Mutating a minibinder against an SRPBCC domain-containing protein

Target, a bacterial SRPBCC domain-containing protein: MRLEGEDDDGRDGCRGKAVVRREIITAIDIVARPECVWAVLLDFPAYGEWNPFIRRIEGVARMGEVLRVSMQIAKGRPMTFRPRVQAAESPRKLCWLGHLGLPGLFDGEHYFQLTALPSGLTRFTHGERFSGLLAGLFAARMMGPTEAAFVAMNEALRQRAEAQDAARGAHDP

Starting binder: SPQDEEENAMLRTQTKEQMAALKIVKEAGNQALLRKFAAEVYKHLKANESKLIAEELAFMEETRRIANA

The predicted pose of the binder on its target:
Amino acid sequence: MRLEGEDDDGRDGCRGKAVVRREIITAIDIVARPECVWAVLLDFPAYGEWNPFIRRIEGVARMGEVLRVSMQIAKGRPMTFRPRVQAAESPRKLCWLGHLGLPGLFDGEHYFQLTALPSGLTRFTHGERFSGLLAGLFAARMMGPTEAAFVAMNEALRQRAEAQDAARGAHDP
Amino acid sequence: SPQDEEENAMLRTQTKEQMAALKIVKEAGNQALLRKFAAEVYKHLKANESKLIAEELAFMEETRRIANA
Repeated sequence: MRLEGEDDDGRDGCRGKAVVRREIITAIDIVARPECVWAVLLDFPAYGEWNPFIRRIEGVARMGEVLRVSMQIAKGRPMTFRPRVQAAESPRKLCWLGHLGLPGLFDGEHYFQLTALPSGLTRFTHGERFSGLLAGLFAARMMGPTEAAFVAMNEALRQRAEAQDAARGAHDP
Repeated sequence: SPQDEEENAMLRTQTKEQMAALKIVKEAGNQALLRKFAAEVYKHLKANESKLIAEELAFMEETRRIANA
């Protein structure tokens, strides 16, 4: 993947203007410090208490480690993945890459990113890139439901992080 | 060894996912995609042939047949 549009020329960039959507990007602004949001994200044992999308996640959030992640979209059965962590940069970014079947059949790069805003708010960006032989079939059937699951997680994260940050402030003089 | 047991368990799970995906790809009706899918799965199953159980060996032969059709 390269920047092309630029411009600039009939180079390979012009060939990249196919409009098949293979990425979901969602975001939400959270009234909590980035460190507080990050602490909720990394508290893997608690995910079943709050996260309507990622029902269970196990492992260590460290570059190269393999996680076990169970995801539920809509009223479907949970699906379990064993993705490998591609980035774990506290308190800012967690990214993993997984597949179903085989690498190259259906691959997903799932990411969380926190951006501190000037107001003291935190922007949580939650996205995934899909690739592989079956990505087109997935996009035709599952993009909408999957995006809705991301949004539901984002809202639940906001509520939990804001509640925890507010409670921490009440105790810390 | 515990690592071999874990690898075999992953192979069972991955193969079940591949079988389910084959059904979906057949239903999509795209013969070029079906052939390419089967070829990729066959290559992987062949490379792990000594670890496959009977059902998976049959599946491997099915993917070979589809890939060569």

All structures and binding outcomes here are computed predictions, not measurements.

1. Is the E40→K mutant predicted to enhance binding to the target? Result: Yes, greatly. In the binder's second helix, E40 only grazes target L102, L105 and L133, whereas K40 rests against target G104 and L105. Lysine's longer hydrocarbon stem probably suits this nonpolar loop better than a carboxylate does. This mutant becomes the parent sequence.

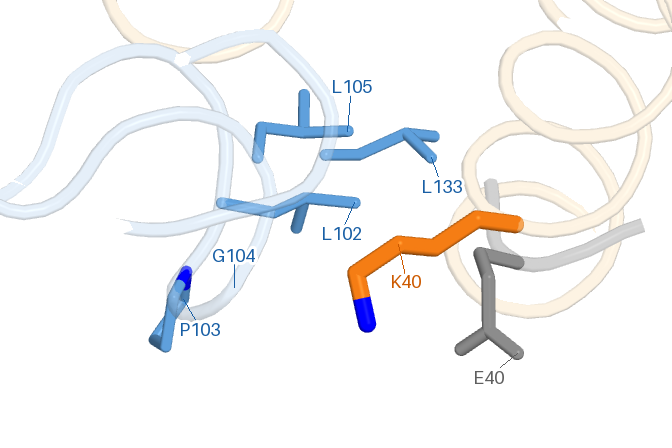
E40→K beside target L102, G104, L105 and L133, with the old side chain gray, the new one orange and target residues blue. These views use one predicted model apiece and draw its polar contacts as dashes; the discussion ignores those that don't recur across predictions.

2. Would you expect K36→I to help the binder engage the target? Result: No, it should hinder engagement, and the parent sequence stays. Lysine and isoleucine at this second-helix position both touch target L133, so the contacts do not explain the loss. Isoleucine may be less suited to a partly exposed site.

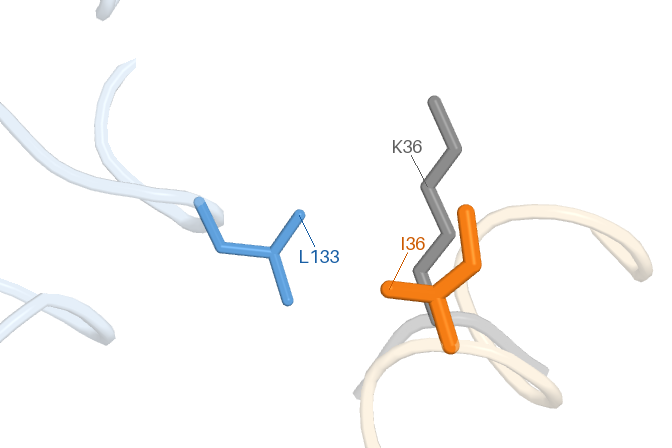
K36→I beside target L133.

3. Is it correct to say that L33→M + H44→L outperforms the parent sequence in predicted binding? Result: No, it underperforms by a wide margin. In the parent sequence, these second-helix residues have separate partners: L33 meets target L133, and H44 meets target L102. The mutant cannot be placed reliably on the target, and neither mutation can be blamed alone. Both are dropped.

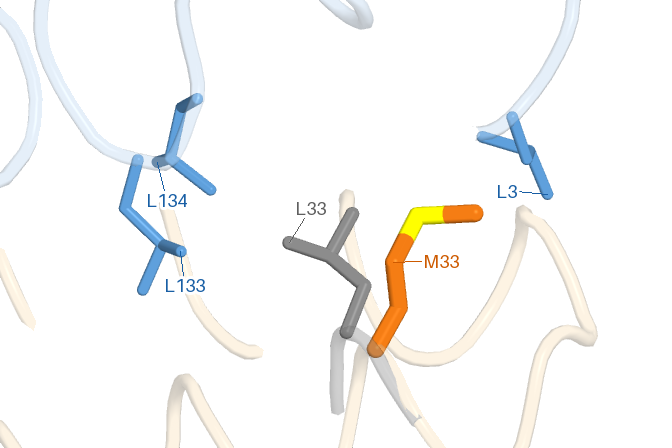
L33→M overlaid on the parent sequence's pose, with target L3, L133 and L134.

4. Does F37→L make this a better binder in the model? Result: No, a much worse one, so F37 stays. From the second helix, binder F37 spans target L105 and L134. Leucine reaches only L105, and binder V25 also loses touch with target L134. Hydrophobic character alone seems insufficient here; the ring's reach probably matters too.

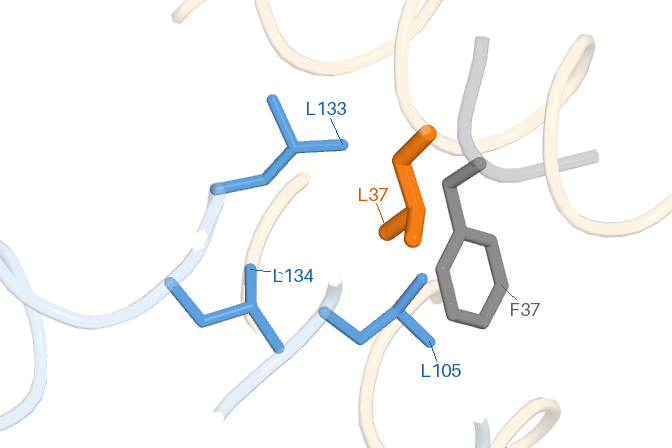
F37→L among target L105, L133 and L134.

5. Is K36→M predicted to disrupt association with the target? Result: Yes, modelled association weakens, and K36 stays. Methionine lies against target L133 just as lysine does. Since branched isoleucine and unbranched methionine both fall short, losing the polar tip is a likelier cause than shape alone.

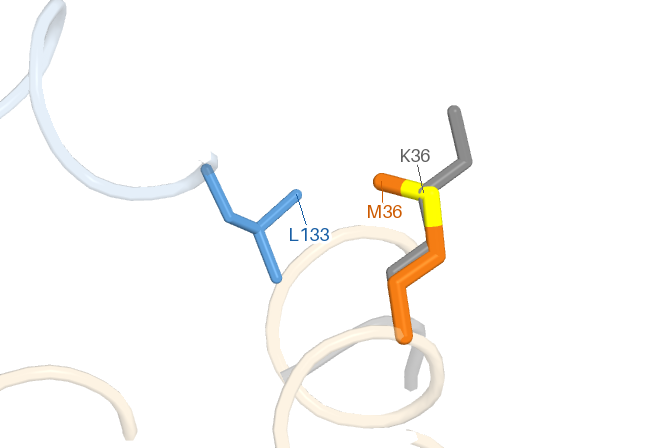
K36→M next to target L133.

6. Would Q18→F + A21→M strengthen the binder's grip on the target? Result: Yes, predicted binding strengthens. In the first helix, Q18 touches target G101 and L102 and hydrogen-bonds to the G101 backbone. F18 gives up that bond but keeps both neighbours and adds target L105. Where A21 only brushes target L134, M21 reaches target L100, L105 and F138.

Elsewhere, binder Q14 gains a hydrogen bond to the target G101 backbone, binder I24 meets target F138 and R141, and binder K40 loses target G104. Fuller coverage of the hydrophobic surface plausibly explains the gain, though neither mutation can take sole credit. Both enter the parent sequence.

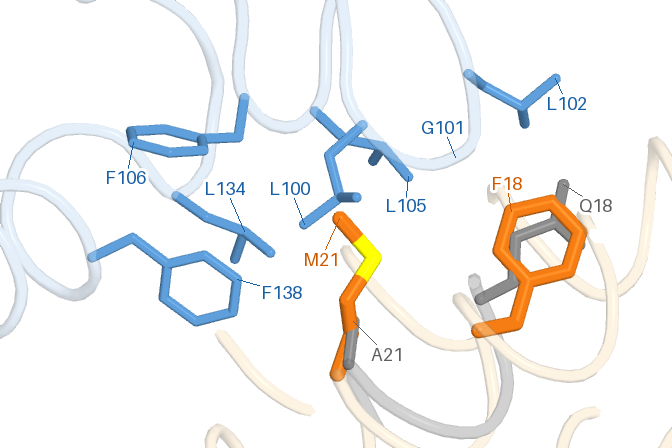
Q18→F + A21→M with target L100, G101, L102, L105, L134 and F138.

7. Does the L33→K + F37→W mutant enhance predicted binding? Result: No, it reduces it, and neither mutation is kept. K33 retains leucine's contacts with target L133 and L134, and W37 still spans target L105 and L134, but binder V25 loses target L137. A charge among leucines or an oversized ring could be responsible.

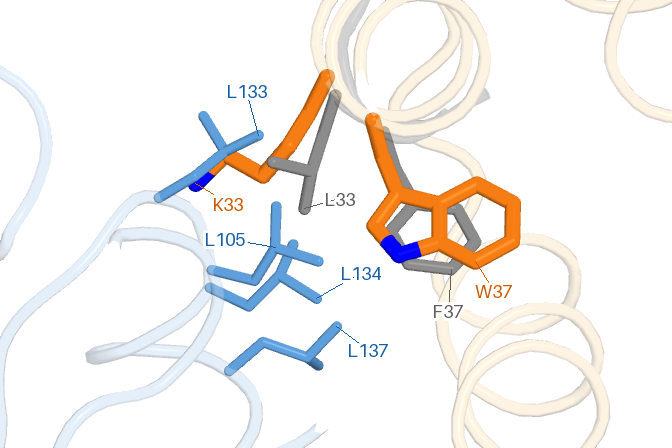
L33→K + F37→W with target L105, L133, L134 and L137.

8. Would you expect K36→H to help the binder engage the target? Result: No, predicted engagement seems unaffected, so K36 stays. Histidine preserves the contact with target L133, although binder V25 loses target L137. Its tolerance, unlike isoleucine's or methionine's, fits the idea that this position prefers a side chain with some polarity.

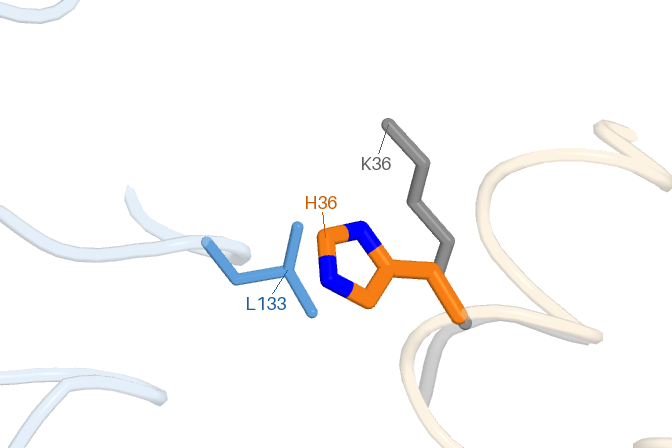
K36→H beside target L133.

9. Is it correct to say that F37→Q outperforms the parent sequence in modelled binding? Result: No, it falls far behind and is dropped. The ring that bridges target L105 and L134 is gone, and no dependable bound arrangement emerges. A polar amide is probably a poor substitute between these leucines.

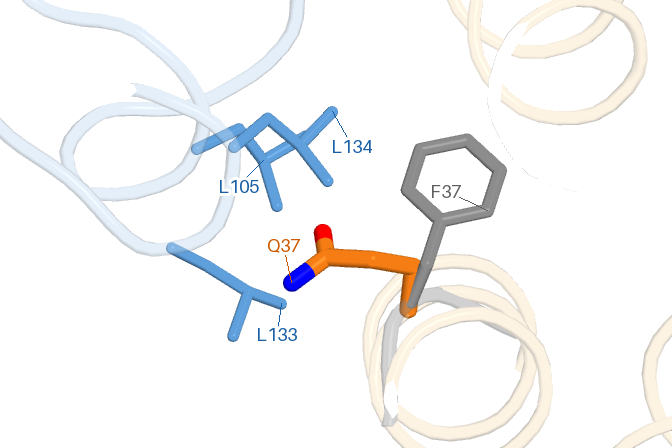
F37→Q overlaid on the parent sequence's pose, with target L105, L133 and L134.

10. Does E17→S + L33→P make this a better binder? Result: No, it is predicted to be far worse. In the first helix, E17 leans on target L100 and hydrogen-bonds to the target G101 backbone; the short serine hardly reaches either. L33 contacts target L133 and L134, while proline only skims L133 and may also distort the binder's second helix. Either mutation could account for the loss, and neither is kept.

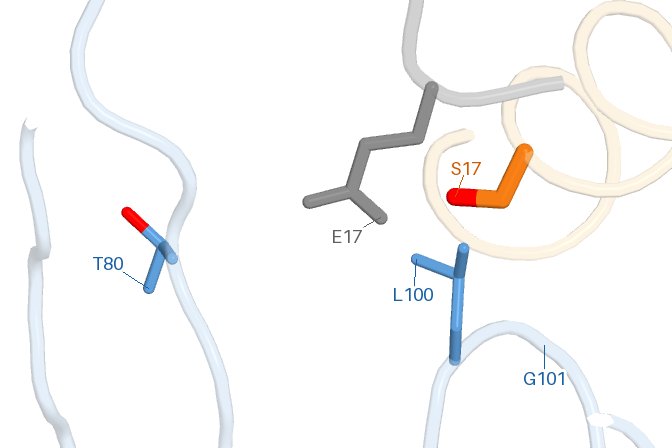
E17→S near target T80, L100 and G101.

11. Does F18→D disrupt the binder's association with the target? Result: No, computed association is about the same. The ring's contacts with target G101, L102 and L105 give way to a hydrogen bond to the L102 backbone. Binder M21 gains target L134, while binder Q14 loses its bond to target G101 and binder V25 loses target L137 and F138. Gains and losses may balance, suggesting that the ring is dispensable. The parent sequence is unchanged.

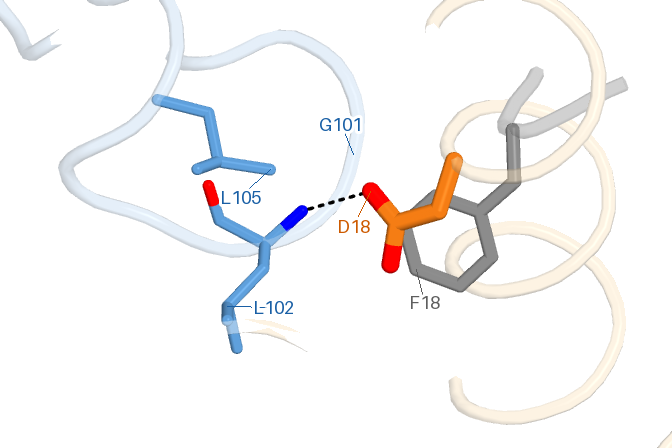
F18→D beside target G101, L102 and L105.

12. Would E17→D + L33→M strengthen the binder's grip? Result: No, the predicted grip weakens, and both are dropped. Aspartate keeps glutamate's charge but is one carbon shorter, and it loses both the contact with target L100 and the bond to target G101. M33 keeps target L133 and L134 and adds L137, which binder V25 loses. Lost reach at position 17 is a plausible cause, but the pairing leaves this unproven.

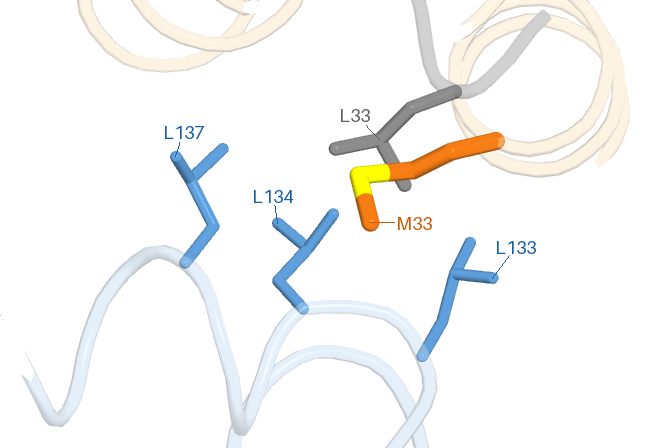
L33→M with target L133, L134 and L137.

13. Is the L33→N mutant expected to enhance binding? Result: No, it reduces predicted binding, so L33 stays. Leucine sits against target L133 and L134, whereas asparagine makes only glancing contact with L133. Binder Q14 also loses its packing against target G101, and binder V25 loses target L137. Because the two side chains are of broadly similar shape, leucine's nonpolar surface probably matters.

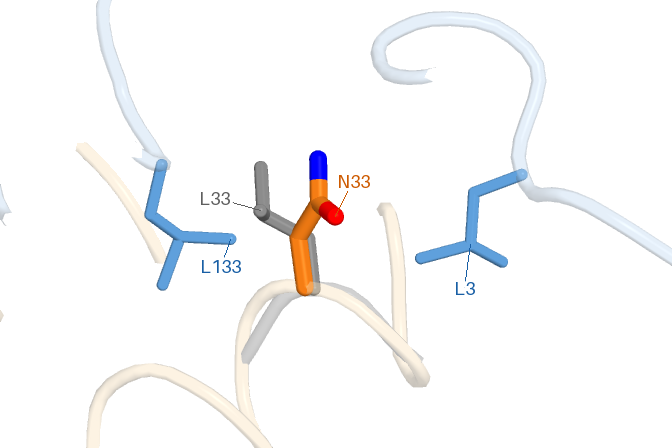
L33→N near target L3 and L133, with the earlier binder overlaid on the mutant's pose.

14. Would you expect F37→A + H44→Y to help the binder engage the target? Result: No, it should hinder engagement, and neither is kept. Alanine gives up the bridge between target L105 and L134 and scarcely reaches L133 and L134. Y44, like histidine, touches target L102. The missing phenylalanine is the likelier cause, though the contacts do not explain why this pair costs less than F37→L or F37→Q.

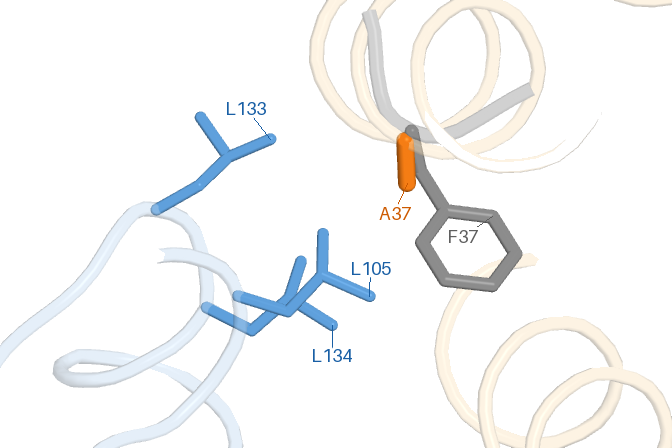
F37→A among target L105, L133 and L134.

15. Is it correct to say that V25→W + K36→V outperforms the parent sequence in predicted binding? Result: No, it underperforms severely and is dropped. In the parent sequence, first-helix V25 nestles among target L134, L137 and F138, and binder K36 meets target L133. The mutant's placement is too uncertain to assign contacts. Tryptophan may crowd a snug site, while valine removes polarity at position 36; their effects cannot be separated.

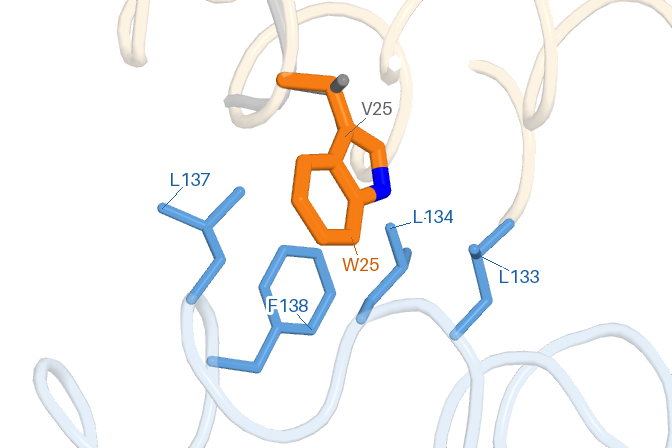
V25→W overlaid on the parent sequence's pose, with target L133, L134, L137 and F138.

16. Does L33→Y make this a better binder in the model? Result: No, a much worse one, so L33 stays. Tyrosine keeps target L133 but trades L134 for L137, and binder V25 loses its own contact with target L137. The larger ring may be unable to settle where leucine fits.

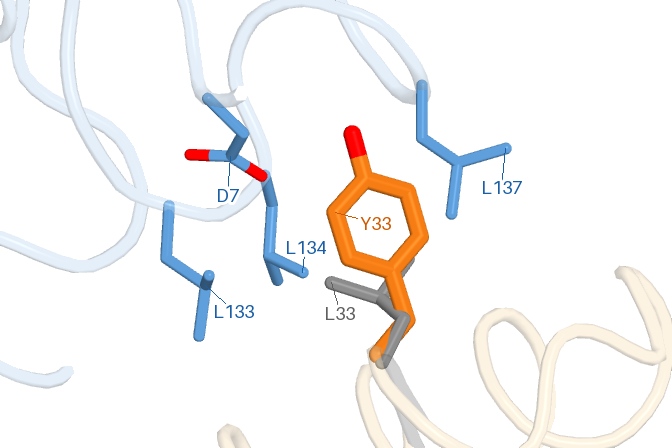
L33→Y with target D7, L133, L134 and L137.

17. Does F18→L disrupt the binder's association with the target? Result: No, predicted association improves, and L18 enters the parent sequence. Leucine keeps target G101 and L102 but gives up L105, and binder V25 loses target L137. These contacts do not explain the gain. With aspartate matching phenylalanine and leucine surpassing it, a smaller nonpolar side chain may simply fit this loop more comfortably.

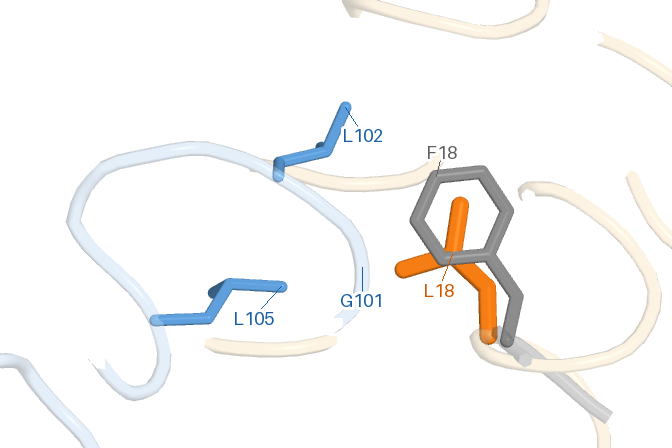
F18→L beside target G101, L102 and L105.

18. Would F37→Q strengthen the grip now that the binder carries L18? Result: No, the predicted grip weakens sharply, and F37 stays. Phenylalanine still links target L105 and L134 in the parent sequence, and with glutamine the binder again has no trustworthy placement. The change in the first helix apparently cannot make up for losing this ring.

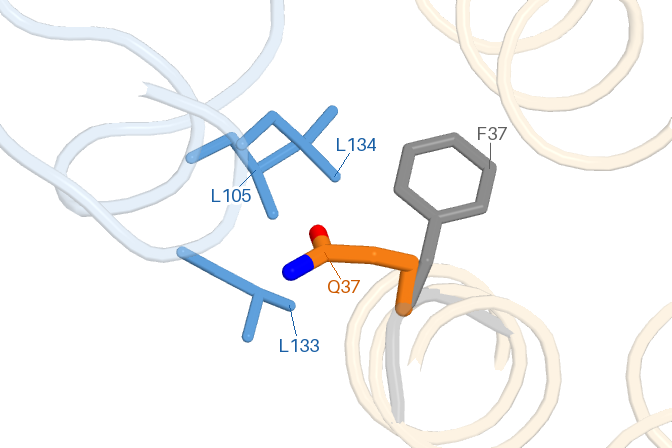
F37→Q overlaid on the pose of the L18 parent sequence, with target L105, L133 and L134.

The best design is mutant 17, which carries Q18→L + A21→M + E40→K relative to the start. It has a confidently modelled interface and is predicted to bind far better than the starting binder.

Its sequence: SPQDEEENAMLRTQTKELMAMLKIVKEAGNQALLRKFAAKVYKHLKANESKLIAEELAFMEETRRIANA

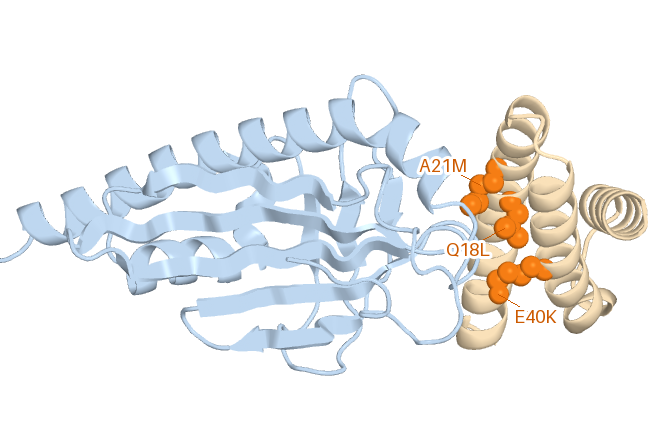
The whole final complex, with the target pale blue, the binder pale orange and side chains that differ from the start as orange spheres.

The predictions favor a binder that covers two largely hydrophobic stretches of the target, the L100–L105 loop and L133–F138, with closely fitted side chains. On the binder's second helix, they favor phenylalanine at 37 to bridge the stretches, leucine at 33 against target L133 and L134, and lysine over glutamate at 40. Position 36 does best with polar lysine or histidine. Binder H44 touches target L102, but its preference is not tested alone.

On the first helix, the favored combination has leucine at 18 and methionine at 21, with binder Q14 and E17 hydrogen-bonding to the target G101 backbone. Binder I24, V25 and A28 extend the contact across target L134–R141.

The predictions argue against leucine or glutamine at binder position 37, asparagine or tyrosine at 33, and purely nonpolar residues at 36. Shortening binder E17 or enlarging V25 also looks unfavorable, although that evidence comes only from paired mutations.